Nanobody Mutants Against a Vibrio DUF2787 Protein

The target is a DUF2787 domain-containing protein from Vibrio: MKMIFTTEKLLLPVTTDLQGKLEQIANQHDLPTASTRALTYNFRDASYSAEDGGWHPVEIRIEQHQERWHFSYITDFSYVGYPYPELVKEVDFDFANGEAAFLYMPPQPISDTNVIDFYQMWELNFMTYLHMDVYDEITITID

The starting nanobody, numbered sequentially along its chain, is: DVQLVESGGGLVQPGGSLRLSCAASESIFSNNFMAWYRQGPGEQRELVAVISNRGNTWYADSVKGRFTISRDNAKNMVYLLMSNLRPEDTAVYYCNRLMGGPWGQGTQVTVSS

All structures and binding effects here are computed predictions, not measurements.

Mutant 1. What happens when the nanobody has aspartate in place of Asn31, valine for Phe33, asparagine for Tyr59 and arginine for Gly101? Asn31 has no steady contact, Phe33 rests on the target's Met121, Leu124 and Asn125, and the backbones of Tyr59 and Gly101 hydrogen-bond to its Asn114 and Gly54, respectively.

Result: It is far less likely to bind, by the model, and finds no reliable pose. Losing the Phe33 ring may hurt, but no replacement is isolated. The starting design remains the incumbent, the best so far.

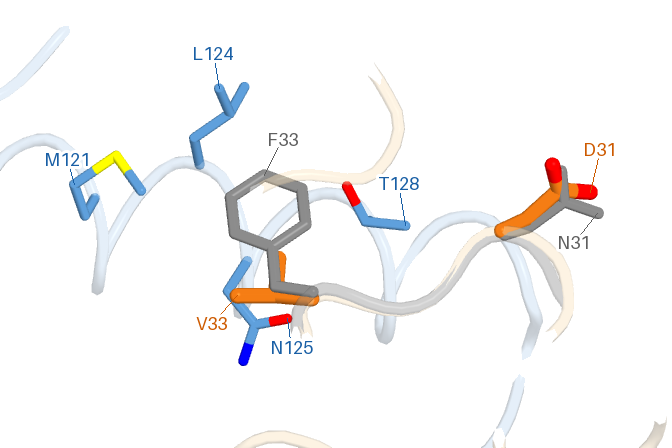
Valine for Phe33 and aspartate for Asn31, overlaid on the incumbent's pose near target Met121, Leu124 and Asn125, with old side chains gray, new ones orange and target residues blue. Dashes in these pictures mark polar contacts in a single prediction; a bond that most other predictions lack is treated as absent in the text.

Mutant 2. In the nanobody's CDR3, Arg97 lies against the target's Trp55. What does proline do there?

Result: Predicted binding is about the same, and the incumbent stays. Proline only grazes target Tyr129, while neighboring Leu98 gains contact with target Phe118. The arginine seems dispensable.

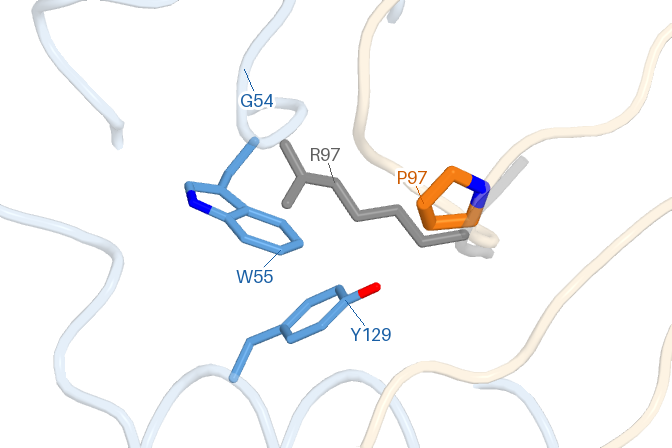
Proline for Arg97, with target Gly54, Trp55 and Tyr129.

Mutant 3. How does the nanobody fare with proline for Val50, arginine for Ser52, valine for Leu98 and serine for Gly100? Val50 packs against target Met121, which Ser52 brushes. Leu98 hydrogen-bonds through its backbone to target Asn125 and Tyr129, and Gly100 skims target Gly54 and His56.

Result: The predicted loss is large, with no dependable pose. Proline might distort the strand leading into CDR2, though any of the replacements could contribute.

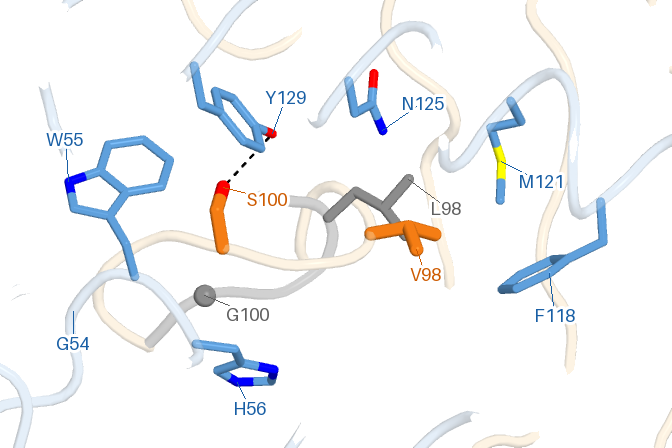
Valine for Leu98 and serine for Gly100, with target residues including Gly54, His56, Asn125 and Tyr129.

Mutant 4. What follows from glycine for Asn32, methionine for both Trp58 and Arg97, and isoleucine for Leu98? Asn32 lightly touches target Tyr129 and Met132. Trp58, in CDR2, hydrogen-bonds to target Asn114 and covers Asp117, Phe118 and Met121 on a helix. Arg97 and Leu98 meet the target's Trp55, Asn125 and Tyr129.

Result: This mutant is predicted to bind worse and is dropped. The pose shifts: Met58 only grazes target Met105, Met97 settles against target Tyr129, and Phe33 trades the target's Leu124 and Asn125 for Phe118. Removing the tryptophan may release an anchor.

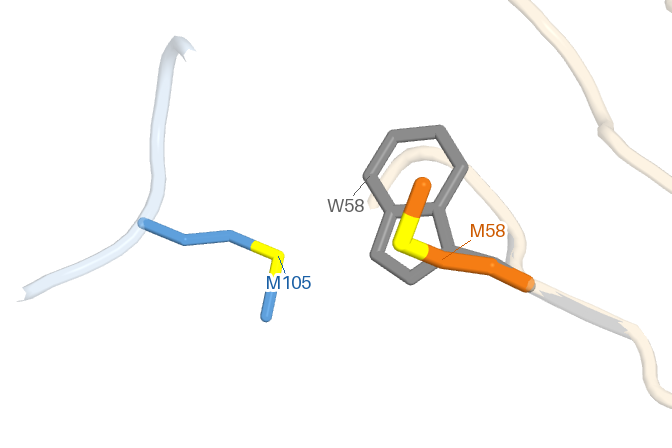
Methionine for Trp58 near target Met105, with the incumbent overlaid on the mutant's pose.

Mutant 5. Gly100 of CDR3 makes only glancing contact with target Gly54 and His56. What is the effect of tyrosine in its place?

Result: A predicted gain makes this the incumbent. Tyr100 packs against Gly54 and Trp55 in the target's loop, while Arg97 leaves Trp55 and the Gly101 backbone gains a hydrogen bond to target His56. The ring probably covers surface that glycine cannot reach.

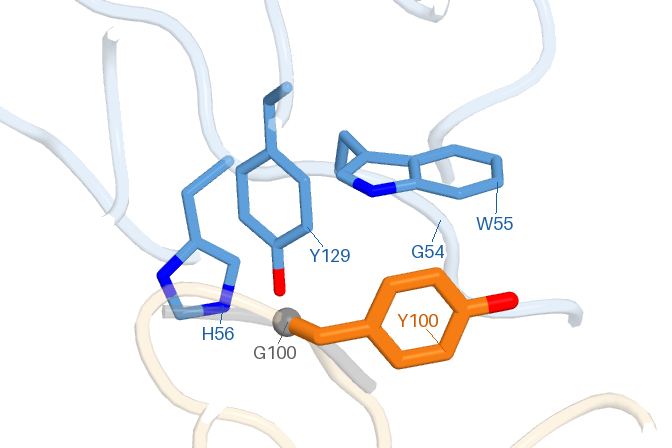
Tyrosine for Gly100, with target Gly54, Trp55, His56 and Tyr129.

Mutant 6. The incumbent's Trp58 hydrogen-bonds to target Asn114 and rests on Asp117 and Phe118. What about aspartate in place of Trp58?

Result: The nanobody is predicted to bind far more weakly, without a credible pose. Aspartate likely leaves the helix uncovered and may also repel target Asp117.

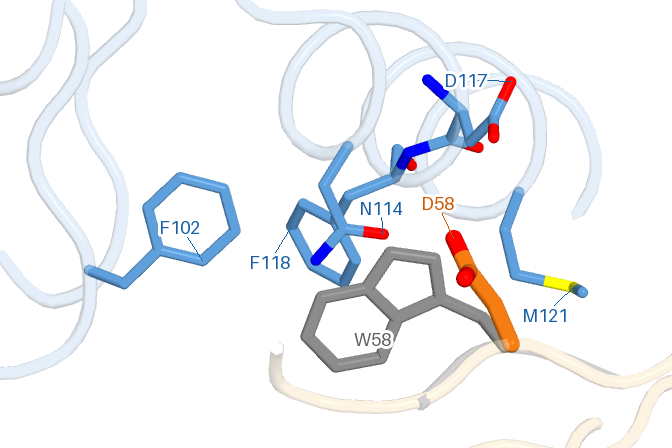
Aspartate for Trp58, overlaid on the incumbent's pose near target Asn114, Asp117, Phe118 and Met121.

Mutant 7. Ser52 of CDR2 just brushes target Met121. How does valine compare?

Result: By the model, binding is much less likely, and no reliable pose emerges. So light a contact does not explain this; perhaps a branched side chain disturbs CDR2.

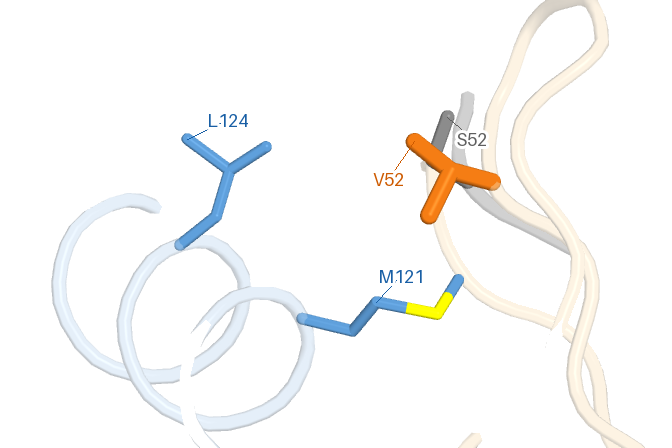
Valine for Ser52, with target Met121 and Leu124.

Mutant 8. What comes of methionine for Trp58, tryptophan for Met99, threonine for Gly101 and arginine for Pro102? Trp58 sits on the target's helix. Met99 contacts target Asp76 and Trp122 and pairs backbones with His56. Gly101 hydrogen-bonds to target Gly54 and His56, and Pro102 lies against target Gly53.

Result: It is predicted to bind far worse, with no trustworthy pose. Both the helix and loop contacts are altered, so the cause cannot be assigned.

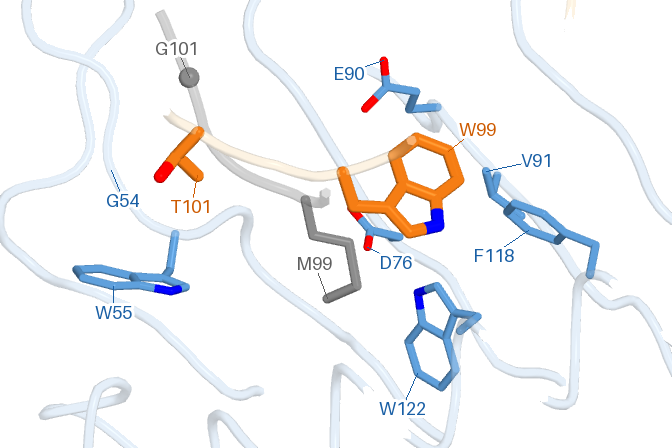
Tryptophan for Met99 and threonine for Gly101, with target residues including Gly54, Asp76, Glu90 and Trp122.

Mutant 9. What if serine takes the place of Trp58, against target Asn114, Asp117 and Phe118?

Result: A large predicted loss follows, and the model cannot place the nanobody confidently. Serine is uncharged, so the fault it shares with aspartate is probably the missing broad ring.

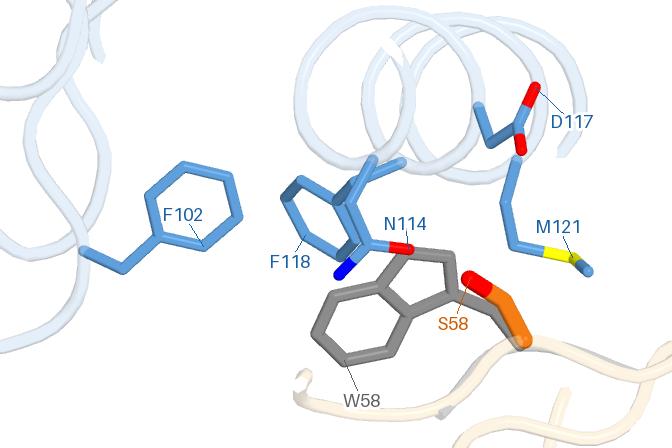
Serine for Trp58, overlaid on the incumbent's pose near target Asn114, Asp117, Phe118 and Met121.

Mutant 10. Gly101 of CDR3 bonds to target Gly54 and His56 through its backbone alone. What does aspartate do in its place?

Result: This mutant is predicted to bind more tightly and becomes the incumbent. Asp101 keeps the backbone bond to target Gly54 and hydrogen-bonds to the target's Tyr48 and His56, although Pro102 loses its packing on target Gly53. A short carboxylate plausibly suits these hydrogen-bond donors.

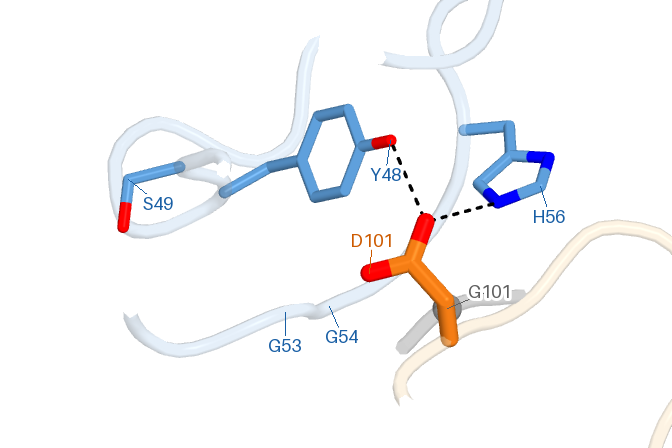
Aspartate for Gly101, with target Tyr48, Gly53, Gly54 and His56.

Mutant 11. How does the incumbent respond to glutamine for Asn56, phenylalanine for Thr57, valine for Leu98 and arginine for Tyr100? The first two positions graze target Met121, Leu98 meets target Asn125 and Tyr129, and Tyr100 covers target Gly54 and Trp55.

Result: Predicted binding is far worse. Val98 and Arg100 keep the same partners, and the CDR2 contacts remain light, so the contacts offer little explanation.

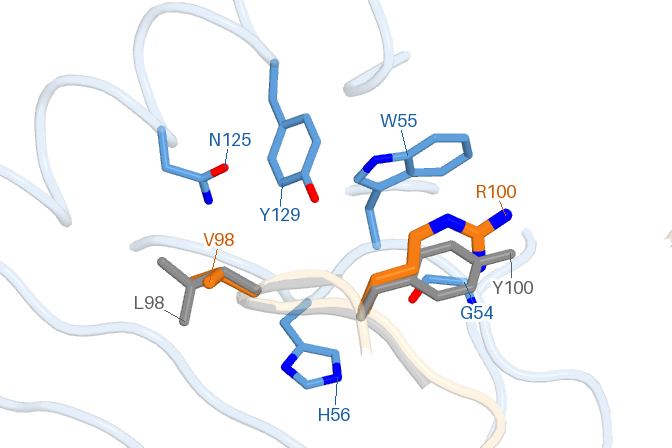
Arginine for Tyr100 and valine for Leu98, with target Gly54, Trp55, Asn125 and Tyr129.

Mutant 12. What happens with serine for Asn53, phenylalanine for Trp58, and glycine for both Tyr100 and Asp101? Asn53 skims target Thr128, Trp58 lies on the target's helix, and the CDR3 pair engages its Tyr48, Gly54, Trp55 and His56.

Result: The model finds it far less likely to bind and gives no reliable pose. Two earlier predicted gains are undone, so phenylalanine at 58 cannot be judged separately.

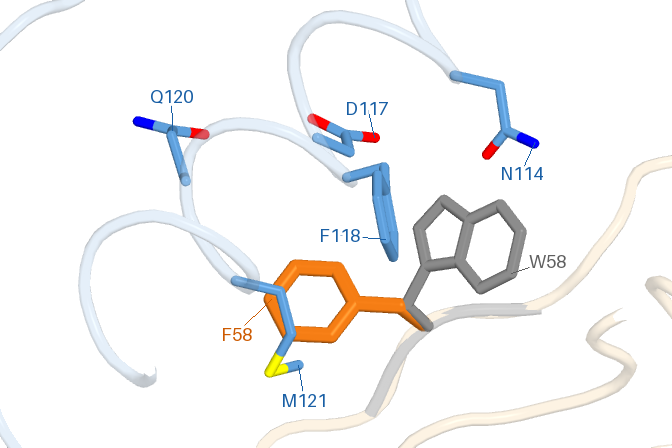
Phenylalanine for Trp58, overlaid on the incumbent's pose near target Asn114, Asp117, Phe118 and Met121.

Mutant 13. What about glutamine for Ser52, serine for Asn53, lysine for Asn56 and glycine for Tyr100? The CDR2 residues lightly touch target Met121 or Thr128, and Tyr100 rests on target Gly54 and Trp55.

Result: The outcome is a large predicted loss. Gln52 packs against target Met121 and Arg97 returns to target Trp55, but Gly100 only skims the loop and Met99 loses its packing on target His56. Removing the tyrosine likely contributes.

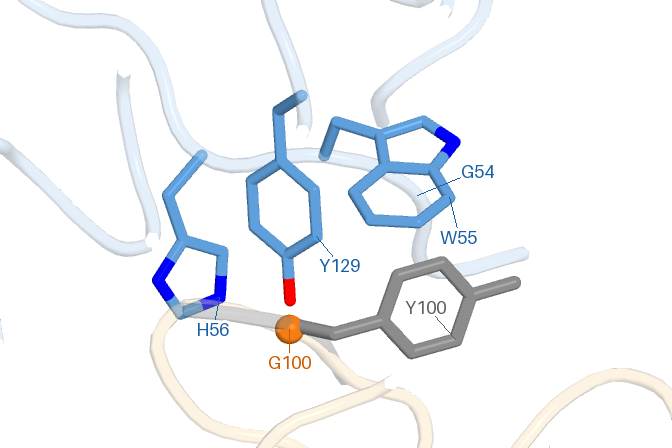
Glycine for Tyr100, with target Gly54, Trp55, His56 and Tyr129.

Mutant 14. What follows from asparagine for Phe33, phenylalanine for both Thr57 and Tyr100, and proline for Trp58? Phe33 and Trp58 cover the target's helix, Thr57 grazes its Met121, and Tyr100 meets its Gly54 and Trp55.

Result: It is predicted to bind much more weakly, with no dependable pose. Stripping both rings from the helix is a plausible cause, though not isolated.

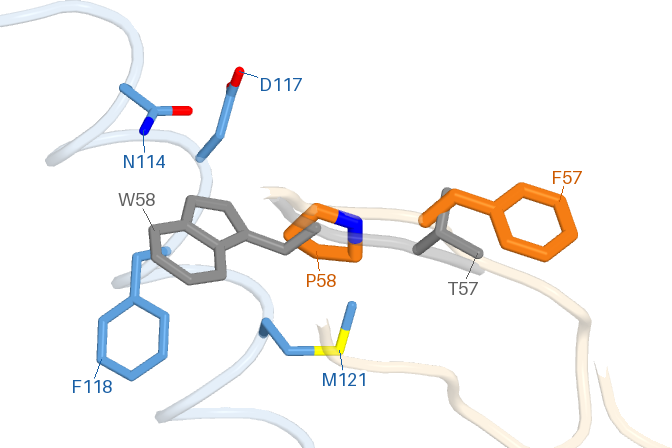
Proline for Trp58 and phenylalanine for Thr57, overlaid on the incumbent's pose near target Asn114, Asp117, Phe118 and Met121.

Mutant 15. What comes of glycine for the nanobody's Arg54, tyrosine for Trp58, phenylalanine for Leu98 and alanine for Pro102? Arg54 has no steady contact, and Trp58 meets target Asn114, Asp117 and Phe118. Leu98 meets target Asn125 and Tyr129, and Pro102 brushes target Asp52 and Gly53.

Result: It is predicted to bind better and becomes the incumbent. Tyr58 covers the target's Asp117, Phe118 and Met121. Phe98 packs against its Phe118, Met121 and Asn125, with backbone bonds to Asn125 and Tyr129. The new glycine and alanine make no steady contact, and positions 58, 59 and 61 lose their hydrogen bonds to target Asn114. Aromatic packing may outweigh those bonds, but no single replacement can be credited.

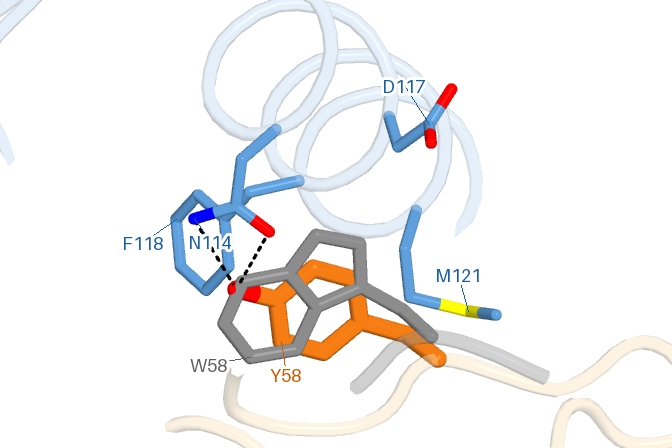
Tyrosine for Trp58, with target Asn114, Asp117, Phe118 and Met121.

The best design combines mutants 5, 10 and 15, has a confidently modelled interface, and is predicted to bind far better than the start: DVQLVESGGGLVQPGGSLRLSCAASESIFSNNFMAWYRQGPGEQRELVAVISNGGNTYYADSVKGRFTISRDNAKNMVYLLMSNLRPEDTAVYYCNRFMYDAWGQGTQVTVSS

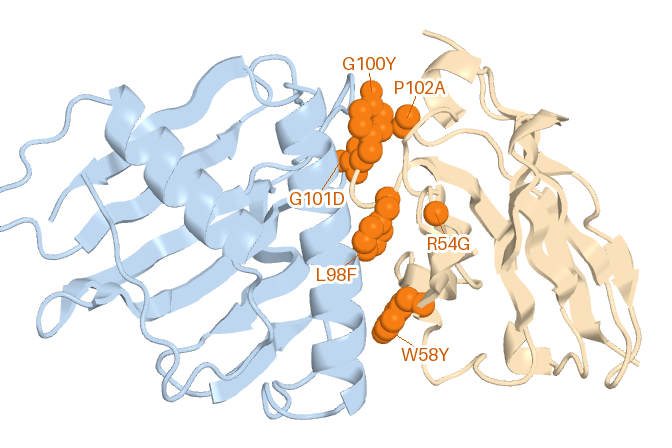
The final complex, with the target pale blue, the nanobody pale orange and side chains that differ from the start as orange spheres.

The predictions favor a nanobody that covers the target's helix around Phe118, Met121 and Asn125 with aromatic rings: Phe33, tyrosine or tryptophan at 58, and Phe98, supported by Leu47 and Val50. Hydrogen bonds to target Asn114 appear optional. At the target's loop, they favor tyrosine at 100 against Trp55 and aspartate at 101 bonding to Tyr48 and His56, while Met99 reaches the target's Asp76, Glu90 and Trp122.

They argue against small polar residues at nanobody position 58, valine at 52, and returning to glycine at 100 or 101. Other replacements in the losing mutants occur only in combination and remain individually uncertain.